The target is a predicted transcriptional regulator from Actinomycetes.

Target sequence: MTSTSVNQPADILNSSCPSRTVLRHLTDRWTPMIVTVLATGEQVRFKTLKEKVQGISPKVLTETLRSMQRDGLLRREVTASIPPRVDYQLTDLGMSIVEPLSTLRCWAETHVDEVIAHREAYDRGVN

Starting minibinder, 86 residues: SELEELKSQLDEDDLWMIEELEQHGLVSYEGFEASANNYLKMFNDFLAKGDLSKKEEAKVKAYIRVVKLLMEKYKKIDKARKAAAQ

A model of the two together, with the target as the first chain:
């Protein structure tokens, strides 16, 4: 139950339903990859996330982690060192999305060759 | 600018801390200020122990100056945002 939809159930087909923003954030470009790294439920160093999510910049990683933290999917911890060390861990809410996102990830991995083949045929004008 | 010059003197790990702090500050000045003050306390505690190498001491002093500059920056942004909401 959310504070933004007191009198109506969630409905992603409704243009004003906040659940659309939640779904969009969960399927954001980097979020499924970050959740995959965090899926064990253990604390993961910021540097480790950057290394495992190949191709992400530190800025985009930070922006994405902040968005996930703002949605309550993970927590952030700072350890005193030079430089300070930052770690992330999925919350219980964040853990609940691991299986849904894993299903999407597995579909993508299983069908990638077929999808790319169709994309290349389209780009060559073969219908 | 002084902020960009100080950042040019820092390595990638240092810059990750700074970038991450800036991103958190965009949401709430109060939350940013709390985090910034916690960093300043941490850095001042490191200096007070007196066991830093010359390189570490220079880094910590640079961190302190960077955090103070960021506090000025985000205080101005917060003030402008609150005025626009009037």

All structures and binding effects described here are computed rather than measured.

The first variant carries Ser35→Glu in binder helix 3, where serine makes no lasting contact with the target. In this variant, predicted recognition of the target is better. Glutamate lies against target Arg76 and forms a salt bridge with it, so added reach and negative charge probably explain the gain. This variant becomes the parent, the best design so far, on which further substitutions are made.

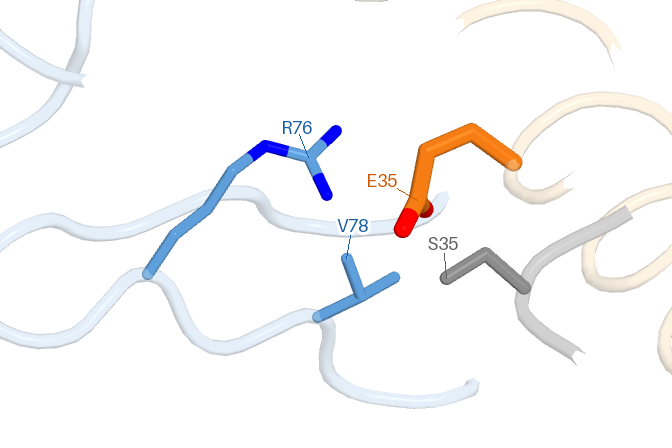
Ser35→Glu near target Arg76 and Val78, with the old side chain gray, the new one orange and target residues blue. Only one of the repeated predictions is pictured each time, with dashes for its possible hydrogen bonds; only those that persist from model to model count as bonds in the text.

Glu56→Lys reverses the charge of a helix 4 residue that rests against target Ile82. Modelled binding is preserved, and the parent is kept. Lysine only grazes Ile82, and binder Lys59 loses contact with it, but binder Leu52 gains contact and may compensate.

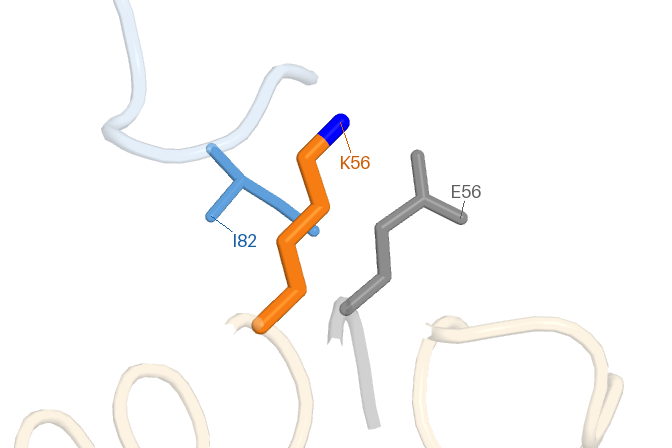
Glu56→Lys beside target Ile82.

Also in helix 4, Tyr63→Val replaces a ring that covers target loop residues Ile82 and Pro83. Relative to the parent, the variant is predicted to be a far poorer binder, and it is dropped. Valine makes no stable contact with the target, apparently being too short to span the gap between helix and loop.

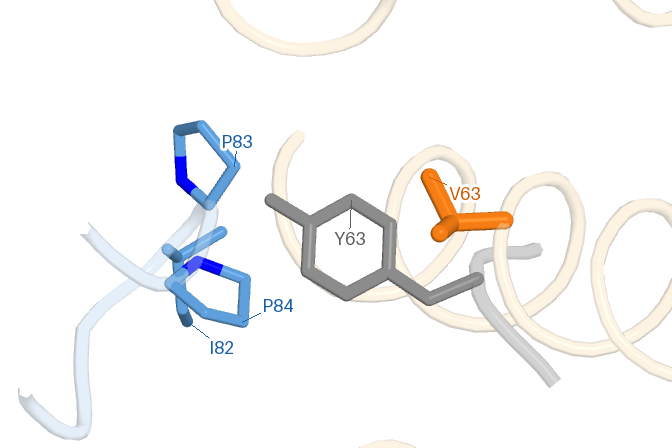
Tyr63→Val with target Ile82, Pro83 and Pro84.

Asp14→Leu makes a helix 2 residue that touches target Pro83 hydrophobic. The computed result is a setback, so Asp14 stays. Leucine reaches both Pro83 and Pro84 of the target, but other contacts are lost, including that of binder Met17 with Pro83. The larger side chain may disturb how the helix sits.

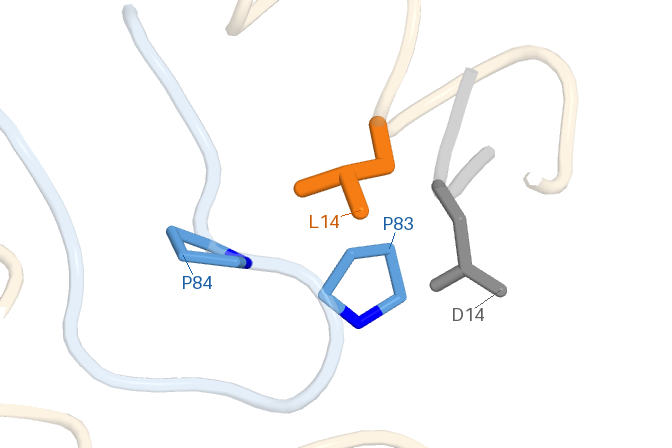
Asp14→Leu beside target Pro83 and Pro84.

Glu56→Asp shortens the helix 4 side chain next to target Ile82 while keeping its charge. Predicted recognition is intact, and the parent is unchanged. Aspartate still touches Ile82. Taken with the lysine variant, this suggests that neither charge nor exact length matters much here.

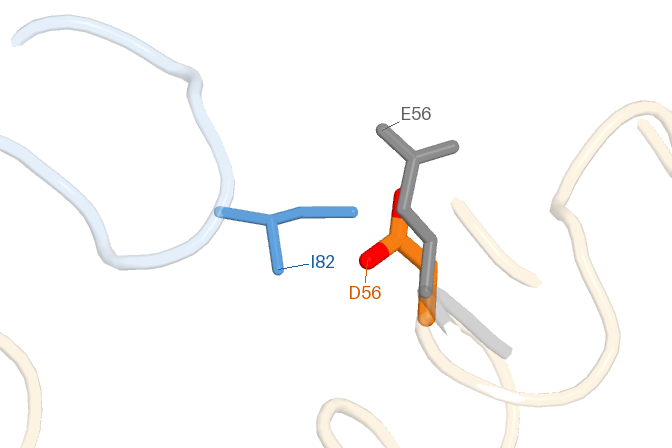
Glu56→Asp next to target Ile82.

Tyr39→Phe removes the hydroxyl from a helix 3 ring that contacts target Val78 and Pro84. The variant preserves modelled binding but does not replace the parent. Phenylalanine meets the same nonpolar residues, which implies that the ring does most of the work.

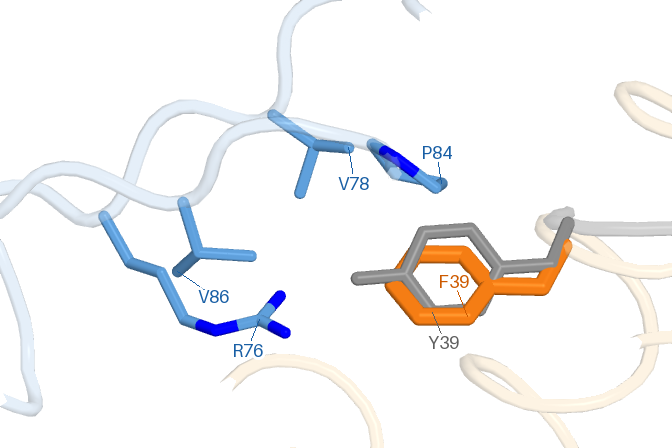
Tyr39→Phe among target Arg76, Val78, Pro84 and Val86.

In binder helix 3, Phe46→Trp enlarges a ring lying along target Ala80, Ser81 and Ile82. The substitution is expected to make a poorer binder than the parent and is not kept. Tryptophan retains these contacts and adds target Pro84, yet binder Lys59 and Val60 both part from Ile82. Its bulk may hold helix 4 away from the loop.

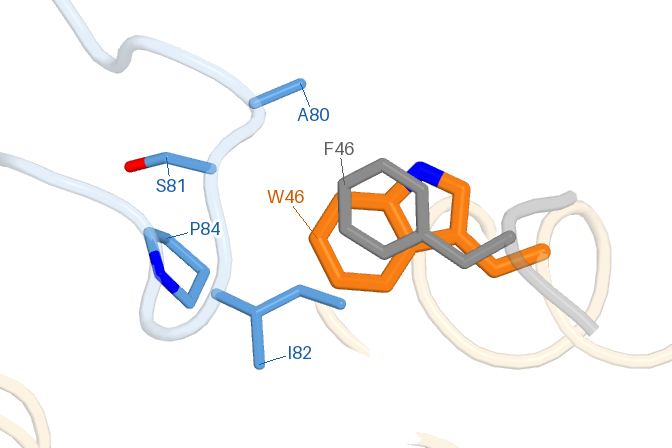
Binder Phe46→Trp with target Ala80, Ser81, Ile82 and Pro84.

Met42→Val shortens a helix 3 side chain that spans target Ala80 and Pro84. The prediction is a setback, and Met42 is retained. Valine touches only Ala80, so lost reach is a likely cause. Its β-branched shape also generally suits a helix less well.

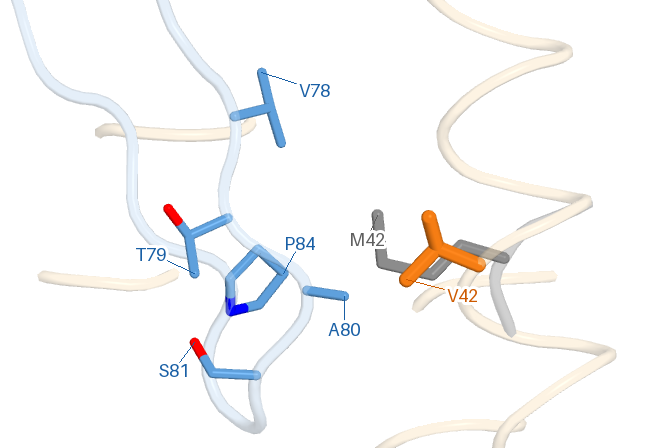
Met42→Val near target Val78, Thr79, Ala80, Ser81 and Pro84.

Glu20→Trp replaces a helix 2 residue that forms a salt bridge with target Arg76, hydrogen-bonds to target Tyr88 and touches target Phe46 and Val86. In this variant, predicted recognition is poorer, and the parent stands. Tryptophan lies instead against target Thr62, Arg66, Gln69 and Arg76, without the former polar bonds. The ring seems too large for the site that glutamate occupies.

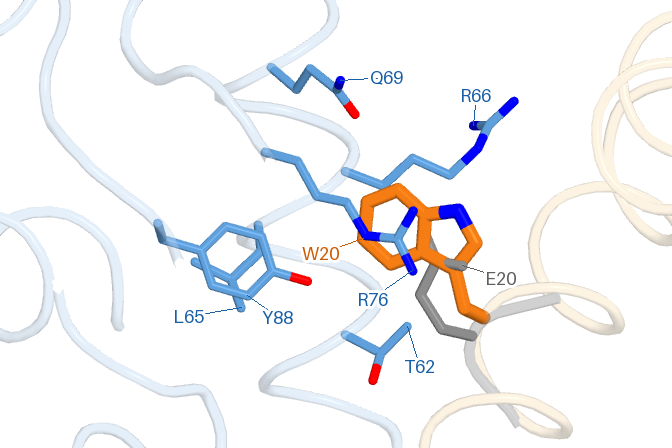
Glu20→Trp near target Thr62, Arg66, Gln69, Arg76 and Tyr88, with the old binder laid onto the new pose.

Tyr39→Met exchanges the helix 3 ring on target Val78 and Pro84 for a flexible chain. Modelled binding is diminished, so Tyr39 remains. Methionine loses both contacts and only brushes target Arg76 and Val86. Since phenylalanine is tolerated, the site appears to need a broad, rigid ring more than hydrophobicity alone.

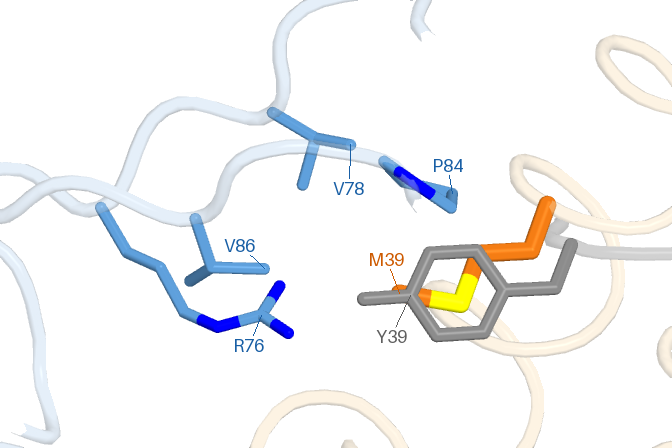
Tyr39→Met among target Arg76, Val78, Pro84 and Val86.

Glu20→Asn puts a shorter, neutral amide in place of the carboxylate bonded to target Arg76 and Tyr88. The variant is predicted to bind about as well as the parent, which is kept. Asparagine hydrogen-bonds to both residues and still touches target Phe46 and Val86. In this parent, a compact polar group can apparently stand in for the charge.

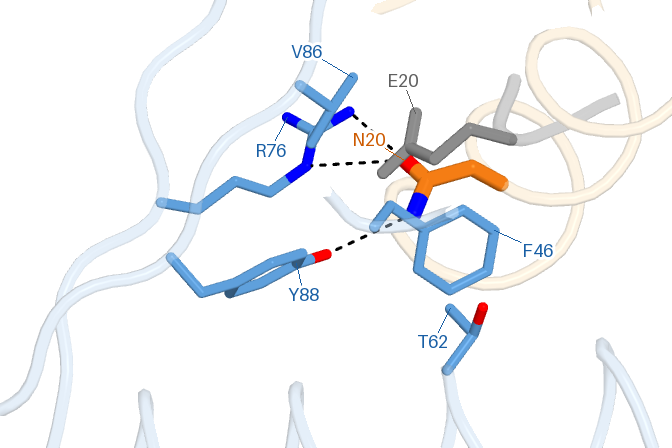
Glu20→Asn with target Phe46, Thr62, Arg76, Val86 and Tyr88.

Met17→Gln makes a helix 2 residue polar where it meets target Pro83 and Pro84. This is a computed setback and is not carried forward. Glutamine leaves the prolines for target Val86, probably because an amide matches their nonpolar rings less well than methionine does.

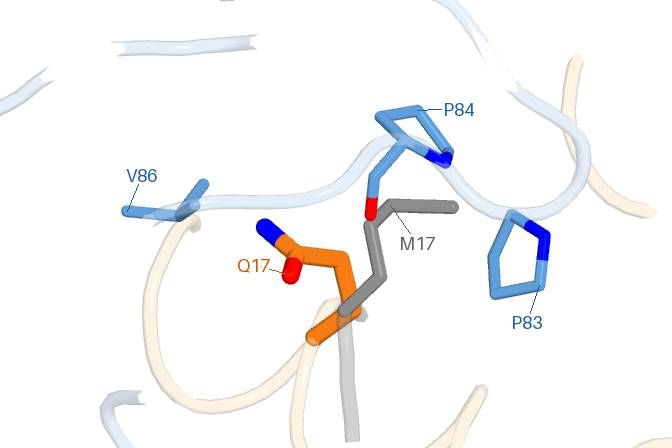
Met17→Gln beside target Pro83, Pro84 and Val86.

Glu20→Tyr places a phenol ring at the helix 2 position that links target Arg76 and Tyr88. Predicted recognition is far poorer, and Glu20 stays. Tyrosine leans on target Thr62 and Arg76, giving up the polar bonds and the contacts with target Phe46 and Val86. As with tryptophan, an aromatic side chain seems unable to fit the original site.

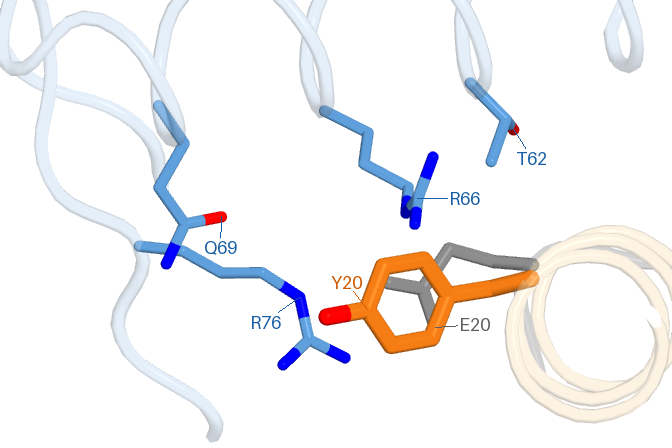
Glu20→Tyr near target Thr62, Arg66, Gln69 and Arg76, with the old binder laid onto the new pose.

Glu12→Asp shortens the helix 2 acid that pairs with target Lys47. Modelled binding is preserved, and the parent is unchanged. The salt bridge persists, presumably because the flexible lysine can accommodate either length.

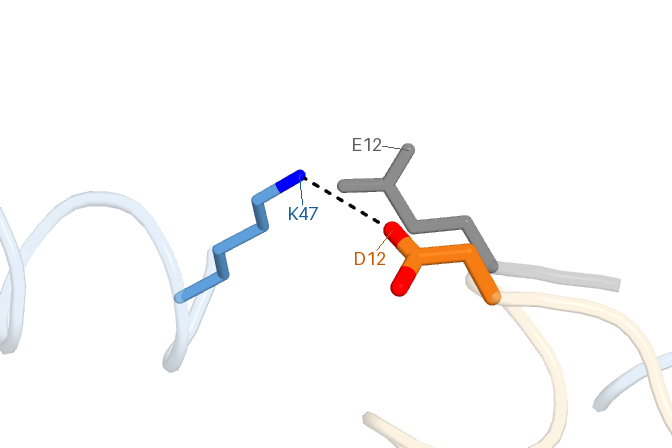
Glu12→Asp beside target Lys47.

His24→Ile replaces a helix 2 residue that touches target Thr62, Arg66 and Arg76 and hydrogen-bonds to Arg76. Relative to the parent, it is predicted to make a better binder, and the variant becomes the new parent, carrying Glu35 and Ile24. In this model isoleucine touches only Arg66, so the contacts do not explain the gain.

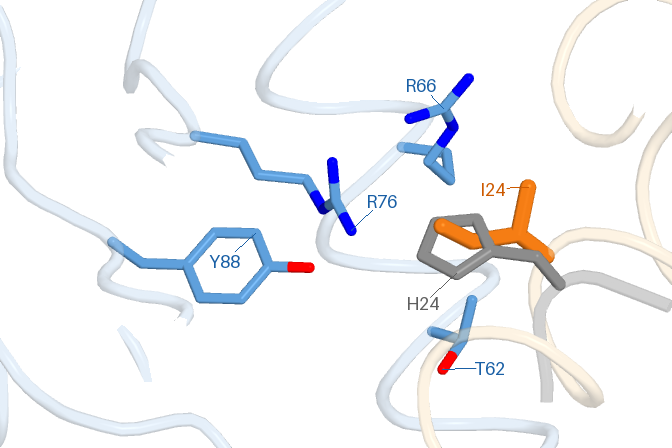
His24→Ile among target Thr62, Arg66, Arg76 and Tyr88.

Glu35→Gln removes the charge from the helix 3 residue paired with target Arg76 while keeping its size. The prediction is a setback, so Glu35 is retained. Glutamine scarcely meets Arg76, and the binder shifts on the target, with binder Asp13 replacing Glu12 as the salt-bridge partner of target Lys47. Both serine and glutamine rank below glutamate, which points to charge as the useful property.

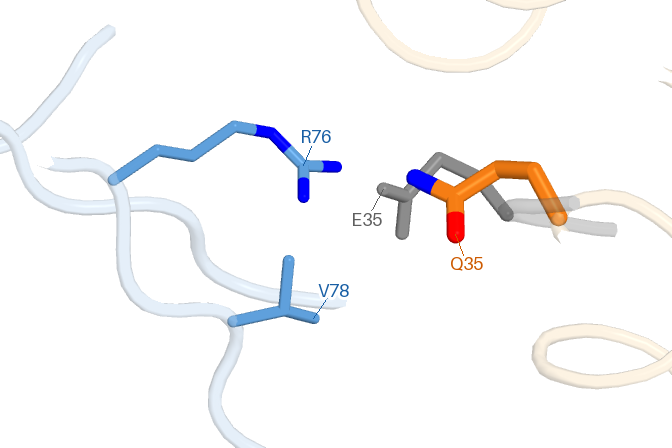
Glu35→Gln near target Arg76 and Val78.

Ser28→Asp adds an acid to the binder loop between helices 2 and 3, where serine has no persistent target contact. Predicted recognition is better, and this variant becomes the parent. Aspartate forms a salt bridge with target Arg66, which now also pairs with binder Glu35, while binder Val27 gains contact with target Lys59. The acids probably cooperate to hold the arginine at the interface.

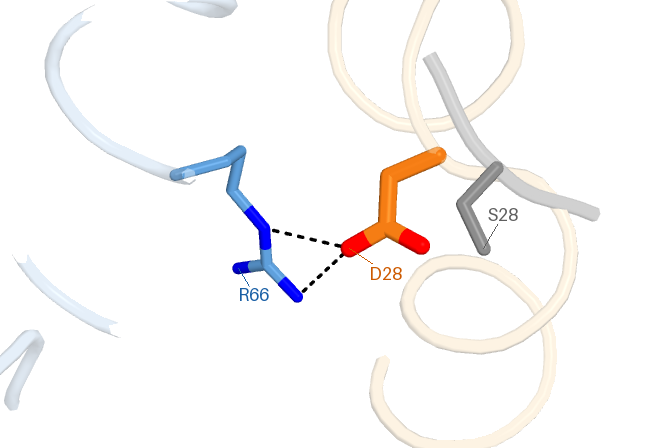
Ser28→Asp beside target Arg66.

Glu20→Gln neutralizes the helix 2 acid that, in this parent, touches target Phe46 and bonds to target Arg76 and Tyr88. Modelled binding is greatly diminished, and the parent stands. Glutamine keeps these partners, but a hydrogen bond replaces the salt bridge, and binder Trp16 and Ile24 lose contact with target Phe46 and Arg76, respectively. Lost charge is unlikely to be the whole reason, since asparagine is tolerated in an earlier parent. The longer amide or the changed surroundings may matter.

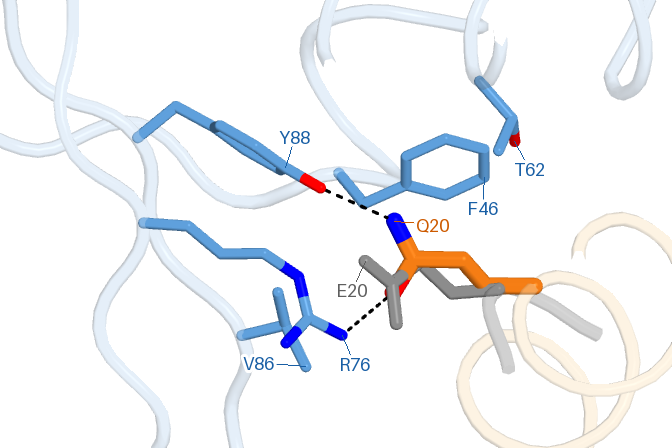
Glu20→Gln with target Phe46, Thr62, Arg76, Val86 and Tyr88.

The best design of the series combines Ser35→Glu, His24→Ile and Ser28→Asp. It ranks far above the start in predicted binding, and its interface is modelled with confidence.

Final sequence: SELEELKSQLDEDDLWMIEELEQIGLVDYEGFEAEANNYLKMFNDFLAKGDLSKKEEAKVKAYIRVVKLLMEKYKKIDKARKAAAQ

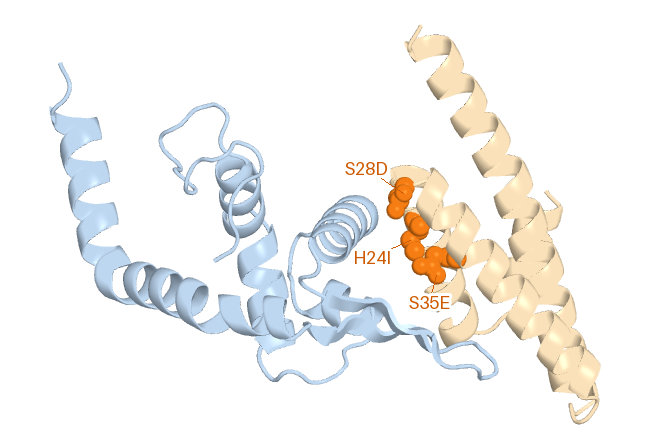
The whole final complex, with the target pale blue, the binder pale orange and the side chains that differ from the start as orange spheres.

The predictions favor a binder that meets the target's basic residues with acids. Binder Glu35 and Asp28 pair with target Arg66, and binder Glu35 and Glu20 with target Arg76. Position 20 also bonds to target Tyr88 and is best left as glutamate, with asparagine the only tolerated alternative among those tried. Either acid at binder position 12 serves target Lys47. Beside the arginines, isoleucine is preferred to histidine at binder position 24, for reasons that remain unclear.

Along the target stretch from Val78 to Pro84, the predictions favor largely nonpolar side chains of matching shape: methionine at binder positions 17 and 42, tyrosine or phenylalanine at 39, phenylalanine at 46 and tyrosine at 63. Binder position 56 accepts either charge. Binder Trp16, Gln23, Val27, Phe43, Lys59 and Val60 also line the modelled interface, but their preferences are untested.

The substitutions to avoid in the binder, on these predictions, are aromatic rings or glutamine at 20, loss of charge at 35, valine at 42 or 63, a flexible chain at 39 and an amide at 17. Extra hydrophobic bulk is no sure gain either: leucine at 14 and tryptophan at 46 each touch more of the target, yet both variants lose contacts elsewhere and are predicted to bind less well.